# Nanobody variants against a Lautropia TfoX N-terminal domain-containing protein

Target sequence: MLGRMAYDETLAQRIRERLAGIPSLREVKMFGGLSFMVDGHIVAFASRSGDMMVRCPPEDEERLLAEAGGTAQPARIGNRKQQQKTTGWITVRADALTEPVFDRWLDIALDYNQRP

Starting nanobody, numbered sequentially along the chain: QVQLQESGGGLVQAGGSLRLSCTTSGFTSSILVVSWFRQAPGEEREFVGAISLEIALTDYADSVKGRFTISRDNAKNTFYLQMNSLKTEDTAVYYCAAALLTTTRDLDRGRYAYWGQGTQVTVSS

The two are predicted to dock like this:
């Protein structure tokens, strides 16, 4: 990542504290944000804007988005004009990251990450 | 063993388009980022753009933003660099490279452990 822009440090601290105690936790700066990795895989990403990207089961993505009622959207990744989205990545809006919403999305990501 | 091989280079007129391919094999879960670099004669190697493997986020050097696009075809283990609106200053050998999982450091300055052999792109006026 060539960017030197700080990710949203408040969001990063929230994620760090929620994931504290996981021995395999690693933080990796990339693409202007901060990735949180558990067992070698990214579970959450703190963006510059304060939006949180989280991993979810790809087979559940449509259902989870419908349940979120507009507080989350498919992560927009790669070529903007291709309309392709990454299967299993959700962007939760910064203004929707109340404690229950934040905890639920991280629970979903951690649960999926534990699967073999 | 991790291998990357570029193809698709050639001669193209300014304003034209070209698509480079980076065919990969032996990638493990420790590979985090695939990037494109280029080097013109007498110049230092220059970052062109990158894609993260798990999230598929992309980033580009300012000199190519809006003209170049990186994409991935998981079915073929192939990464592409689509180059549009080519300029004579885009003339270079283009390399793809892969970065391993690292500690909590800024990956834009990360080490690239694996490199392809390069493919020549020549843009004529």
């Amino acid at each position: 990542m060539l960017g030197r822009m700080a990710y949203d440090e408040t969001l990063a601290q929230r994620i760090r504290e929620r994931l504290a105690g996981i021995p395999s936790l690693r933080e990796v700066k990339m693409f202007g944000g901060l990735s949180f990795m558990v067992d070698g895989h990214i579970v959450a990403f703190a963006s510059r804007s304060g939006d949180m990207m989280v991993r979810c089961p790809p087979e559940d993505e449509e259902r989870l988005l419908a349940e979120a009622g507009g507080t989350a959207q498919p992560a927009r990744i790669g070529n903007r004009k291709q309309q392709q989205k990454t299967t299993g990545w959700i962007t939760v809006r910064a203004d929707a990251l109340t404690e229950p919403v934040f905890d639920r999305w991280l629970d979903i990501a951690l649960d999926y990450n534990q699967r073999p | 063993q991790v291998q990357l091989q570029e193809s698709g280079g050639g001669l193209v007129q300014a304003g034209g388009s070209l698509r480079l391919s980076c065919t990969t094999s032996g990638f493990t879960s420790s590979i985090l980022v695939v990037s494109w670099f280029r080097q013109a004669p007498g110049e230092e190697r220059e970052f062109v753009g990158a894609i993260s493997l798990e999230i598929a986020l992309t980033d580009y050097a300012d000199s190519v933003k809006g003209r170049f696009t990186i994409s991935r075809d998981n079915a073929k283990n192939t990464f592409y660099l689509q180059m549009n609106s080519l300029k004579t200053e885009d003339t270079a050998v283009y390399y793809c490279a892969a970065a391993l999982l690292t500690t909590t450091r800024d990956l834009d300055r990360g080490r690239y452990a694996y490199w392809g052999q390069g493919t020549q792109v020549t843009v004529s006026s």

All structures and binding changes described here are computational predictions rather than experimental observations.

## Candidate 1: Ile55 to Thr

In terms of binding the target, Ile55 to Thr is predicted to make the binder inferior to the starting design, our first reference. Ile55, in CDR2, rests against the target's Ile42, Phe45, Met53 and Trp89. With threonine the binder cannot be placed reliably, which suggests that a small polar side chain suits this hydrophobic patch poorly.

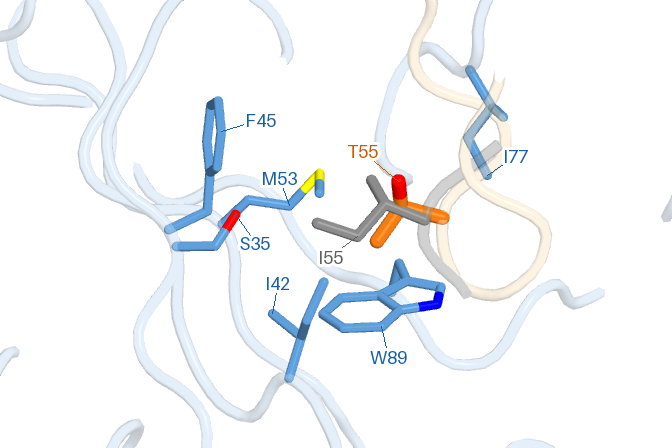
Ile55 to Thr, with the old side chain gray, the new one orange, and target residues including Ile42, Phe45 and Trp89 blue. Only one of the repeated predictions is pictured each time, with dashes for its possible hydrogen bonds; a bond that most other predictions lack is treated as absent in the text.

## Candidate 2: Thr103 to Asn

Carrying Thr103 to Asn, the binder is expected to attach about as firmly as the reference, which stays unchanged. This CDR3 threonine only grazes the target's Glu27, and asparagine makes no lasting contact, so little seems to be at stake.

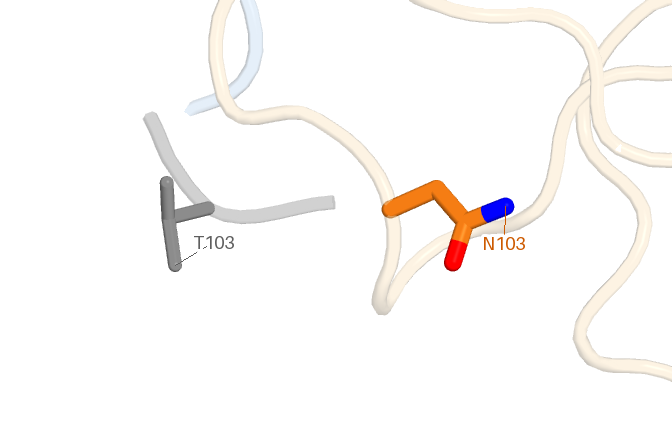
Thr103 to Asn, with the old binder superimposed on the new pose.

## Candidate 3: Leu107 to Val

In a word, the prediction for Leu107 to Val is better. Valine preserves this CDR3 position's backbone hydrogen bond with target Lys29 and its contact with Met30, but gives up Val28. The binder shifts, and its Leu101 reaches target Gly40, so the shorter side chain may allow a better overall fit. This candidate becomes the reference.

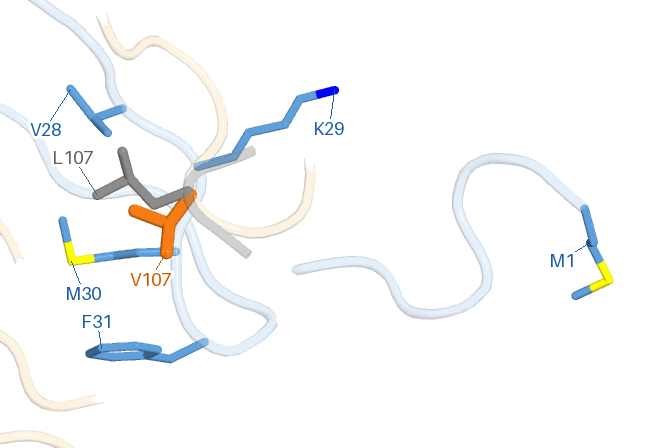
Leu107 to Val beside target Val28, Lys29, Met30 and Phe31.

## Candidate 4: Thr104 to Ala

Relative to the reference, Thr104 to Ala is predicted to be detrimental to binding and is dropped. The backbone of Thr104, in CDR3, hydrogen-bonds to target Arg26, whereas alanine merely brushes Val28. The binder's Leu101 also loses target Gly40. Threonine may support the loop's shape, a benefit that apparently outweighs easing the repulsion between binder Arg105 and target Arg26.

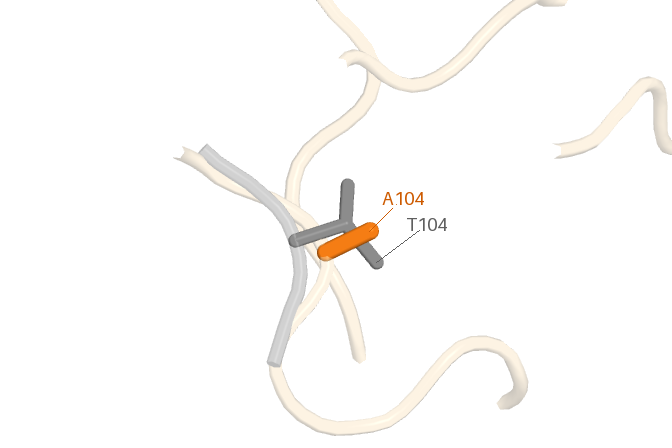
Thr104 to Ala in close-up.

## Candidate 5: Leu32 to Pro

For binding the target, Leu32 to Pro is modelled as far inferior to the reference. Leu32, in CDR1, lies against the target's Val28, Met30 and Met37, and the proline variant yields no trustworthy complex. Proline probably sacrifices that nonpolar contact and may also distort the loop.

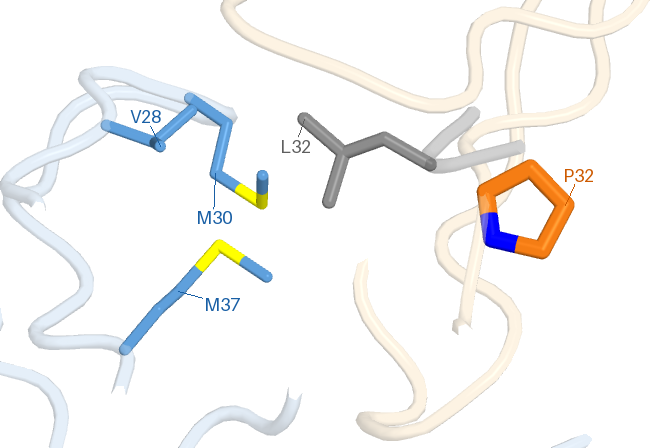
Leu32 to Pro beside target Val28, Met30 and Met37.

## Candidate 6: Ala56 to Trp

With Ala56 to Trp, the binder is predicted to hold the target with roughly equal firmness, so alanine stays. Ala56, in CDR2, skims the target's Ile77 and Gly78. Tryptophan leans on Ile77, but its large ring finds no other steady partner, which may be why the bulk adds little.

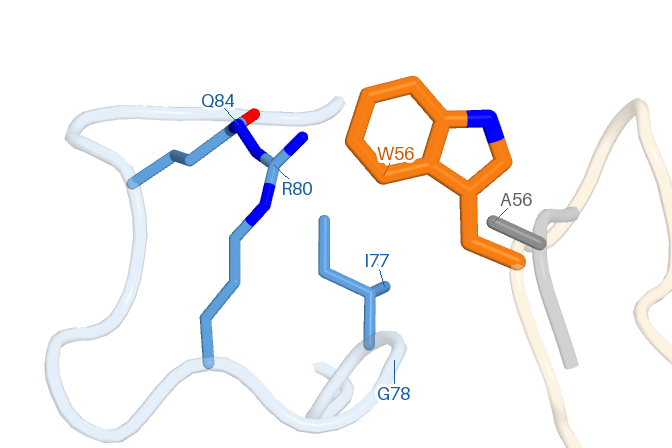
Ala56 to Trp near target Ile77, Gly78, Arg80 and Gln84.

## Candidate 7: Leu57 to Val

Summed up briefly, the computed outcome of Leu57 to Val is far worse. Leu57, in CDR2, touches the target's Phe31, Phe45 and Met53, while valine leaves the binder's placement uncertain. Valine is also hydrophobic but shorter, so reach is probably what matters.

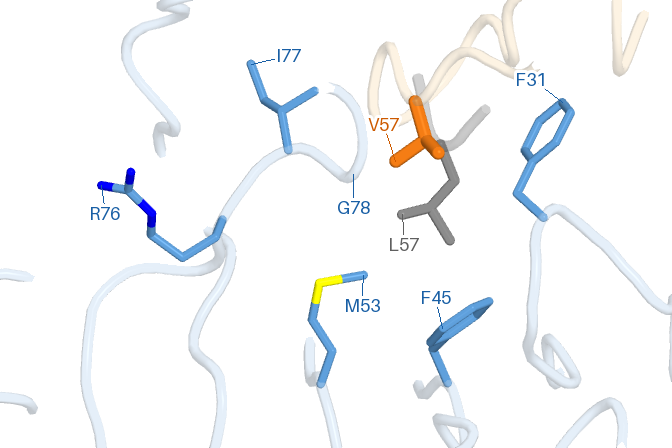
Leu57 to Val with target Phe31, Phe45 and Met53.

## Candidate 8: Val33 to Asn

Val33 to Asn is expected to be highly detrimental to binding compared with the reference. Val33, in CDR1, sits against target Phe31, and no dependable arrangement emerges with asparagine. A polar amide is likely a poor partner for that ring, since burying it costs hydrogen bonds to water.

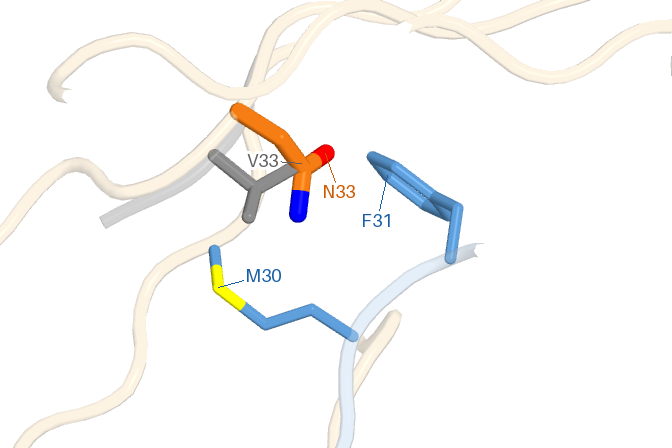
Val33 to Asn next to target Met30 and Phe31.

## Candidate 9: Leu101 to Lys

In predicted binding, Leu101 to Lys makes the binder superior to the reference. At this CDR3 position, both residues contact target Met37 and hydrogen-bond to Arg26 through their own backbone. Lysine turns a simple contact with target Gly40 into a hydrogen bond to its backbone, plausibly the source of the gain, although binder Glu54 stops pressing against target Ile42. The mutation joins Val107 in the reference.

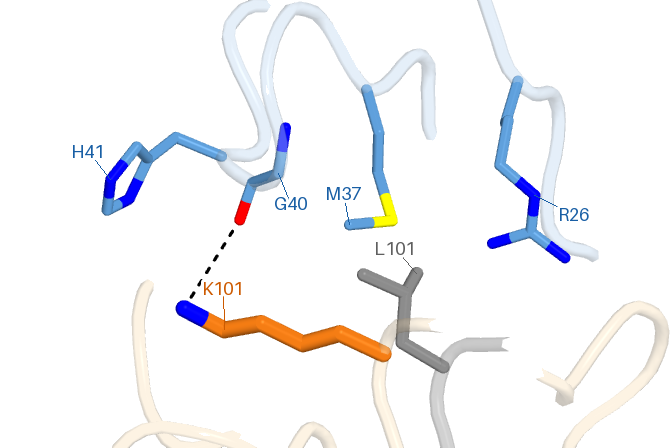
Leu101 to Lys among target Arg26, Met37, Gly40 and His41.

## Candidate 10: Leu57 to Val, with Lys101 present

Carrying Leu57 to Val, the updated binder is expected to attach less firmly, so leucine stays. Valine retains target Phe31 but loses Phe45 and Met53, supporting the argument about reach. A new hydrogen bond from the backbone of binder Thr102 to target Arg26 apparently cannot compensate.

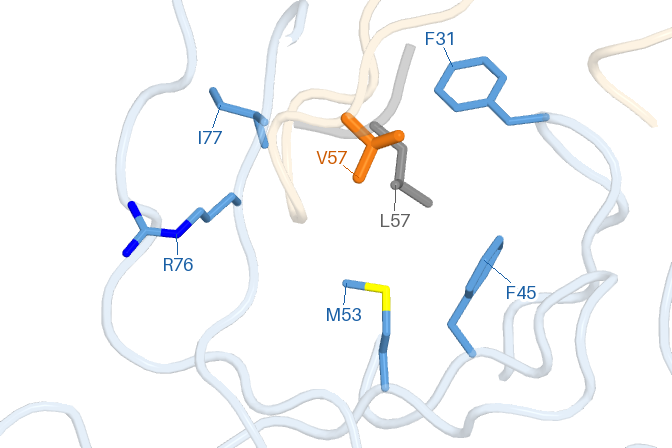
Leu57 to Val near target Phe31, Phe45, Met53 and Ile77.

## Candidate 11: Lys101 to Arg

The one-word forecast for Lys101 to Arg is worse. Arginine keeps the bond to target Gly40 and adds one to His41, while binder Glu54 regains its packing with target Ile42. However, the Met37 contact and the bond to Arg26 disappear. Both residues are positive, so lysine's advantage presumably lies in its slimmer shape.

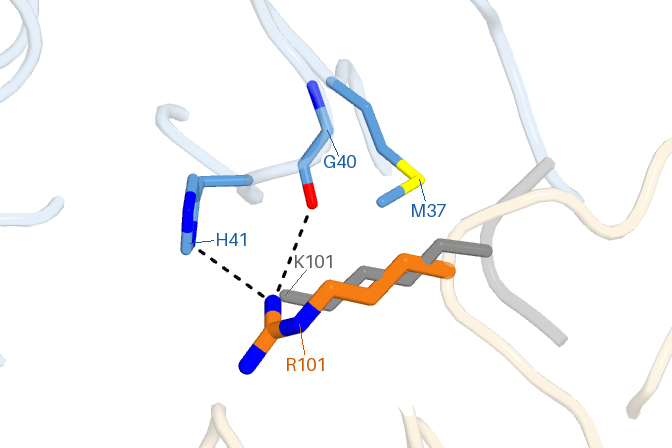
Lys101 to Arg beside target Met37, Gly40 and His41.

## Candidate 12: Val33 to Leu

Against the reference, Val33 to Leu is computed to be detrimental to binding. Both side chains meet target Phe31, so the contacts do not explain the result. Together with the asparagine variant, it suggests that size matters here as well as hydrophobicity.

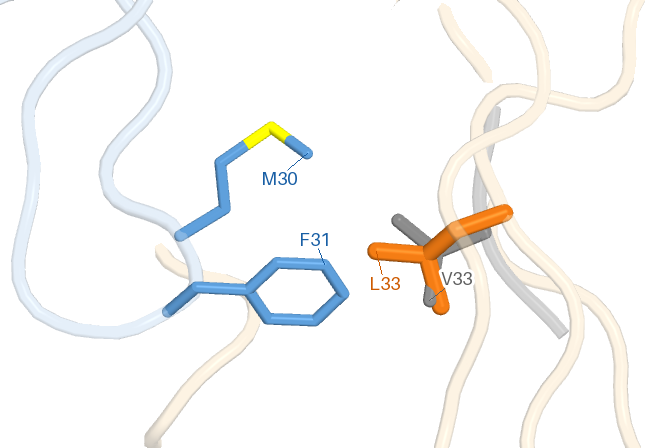
Val33 to Leu next to target Met30 and Phe31.

## Candidate 13: Ala56 to Pro

As far as binding goes, Ala56 to Pro is predicted to give a binder superior to the reference. Where alanine only skims the surface, proline nestles among the target's Met53, Ala75, Ile77, Thr87 and Trp89. Binder Ile51 and Glu54 also settle against target Ile77 and Ile42 respectively, though binder Leu32 loses target Met30. The compact ring seems to fill a largely nonpolar hollow and may stiffen CDR2. Pro56 is carried forward.

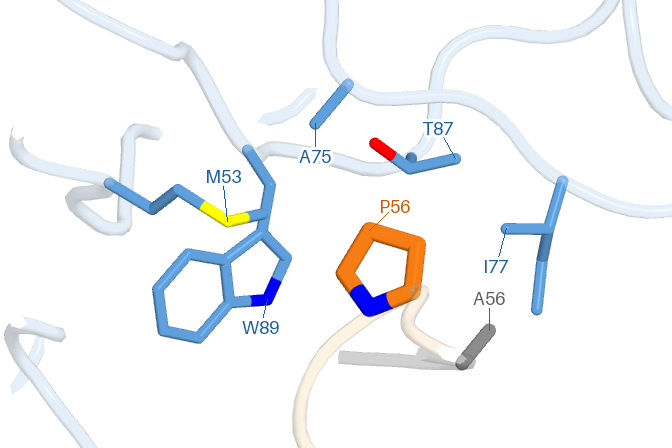
Ala56 to Pro among target Met53, Ala75, Ile77, Thr87 and Trp89.

## Candidate 14: Arg109 to Gly

With Arg109 to Gly, the modelled binder attaches about as firmly as before, and the reference stands. Neither residue at this CDR3 position makes a persistent target contact, which probably explains the tolerance.

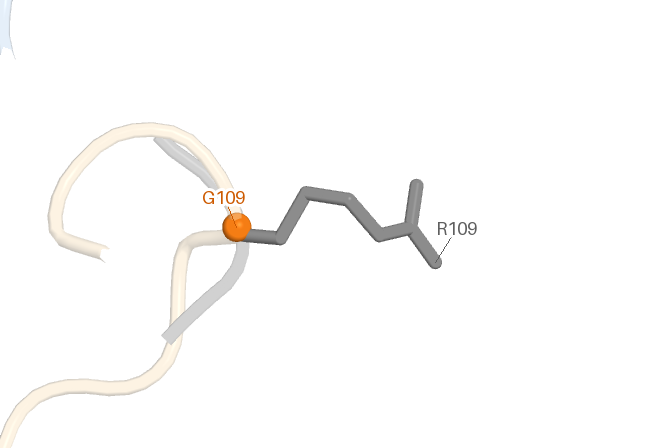
Arg109 to Gly in close-up.

## Candidate 15: Ile55 to Leu

In a word, Ile55 to Leu is predicted to be neutral, and isoleucine stays. Leucine keeps the target's Ile42, Phe45 and Trp89 and trades Met53 for Met30, while binder Ile51 loses target Ile77. Given the threonine result, this site appears to need hydrophobic bulk more than a particular branching pattern.

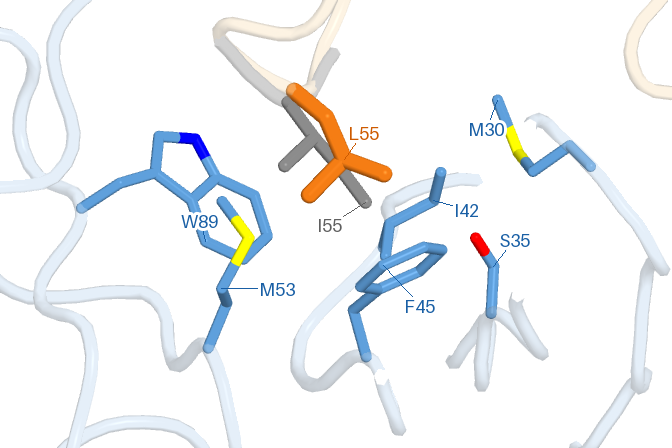
Ile55 to Leu with target Met30, Ile42, Phe45, Met53 and Trp89.

## Candidate 16: Pro56 to Phe

Relative to the reference, Pro56 to Phe is expected to be detrimental to binding. Of proline's target partners, phenylalanine retains only Ile77. Binder Ile51 and Glu54 lose their packing with target Ile77 and Ile42, although binder Leu32 recovers target Met30. Like tryptophan, phenylalanine seems unable to enter the hollow that proline fills.

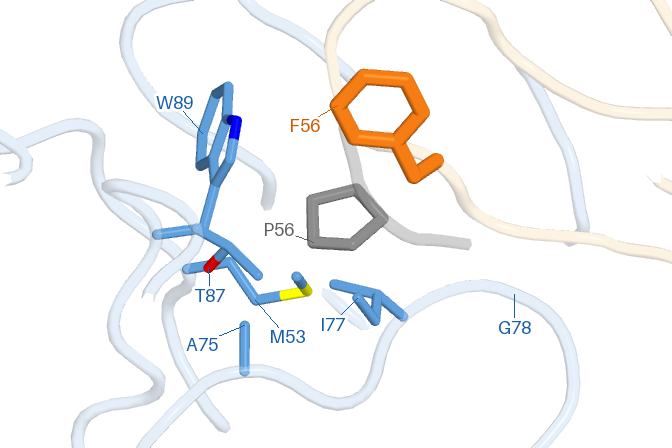
Pro56 to Phe among target Met53, Ala75, Ile77, Thr87 and Trp89.

## The final design: Ala56 to Pro, Leu101 to Lys and Leu107 to Val

Candidate 13, which carries these three mutations, is the best overall. It is predicted to bind far better than the starting design, and its interface is modelled with confidence.

Final sequence: QVQLQESGGGLVQAGGSLRLSCTTSGFTSSILVVSWFRQAPGEEREFVGAISLEIPLTDYADSVKGRFTISRDNAKNTFYLQMNSLKTEDTAVYYCAAALKTTTRDVDRGRYAYWGQGTQVTVSS

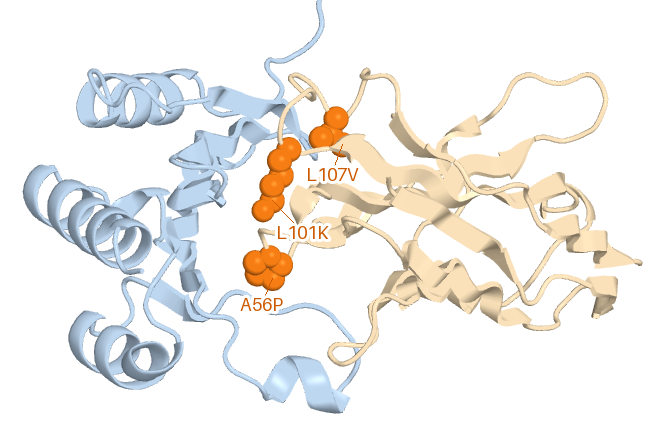
The whole final complex, with the target pale blue, the binder pale orange and the side chains that differ from the start as orange spheres.

## What this target wants from a binder

The predictions favor a hydrophobic CDR2 fitted to the target's Phe31, Ile42, Phe45, Met53 and Trp89. That means isoleucine or leucine at binder position 55, proline at 56 and the reach of leucine at 57. In CDR1, they favor leucine at 32 and valine at 33, the latter against target Phe31.

Hydrogen bonds complement this core, including those from binder Glu54 to target His41, Ile42 and Trp89. In CDR3, the preferred residues are Lys101, reaching the backbone of target Gly40; Thr104, with its backbone bonded to target Arg26; and Val107, lying along target Lys29 and Met30.

Binder positions 103 and 109 appear tolerant of the changes tried. The predictions argue against polar residues at 33 and 55, proline at 32, shorter side chains at 57 and 104, and extra bulk in the form of leucine at 33, an aromatic ring in place of Pro56, or arginine in place of Lys101.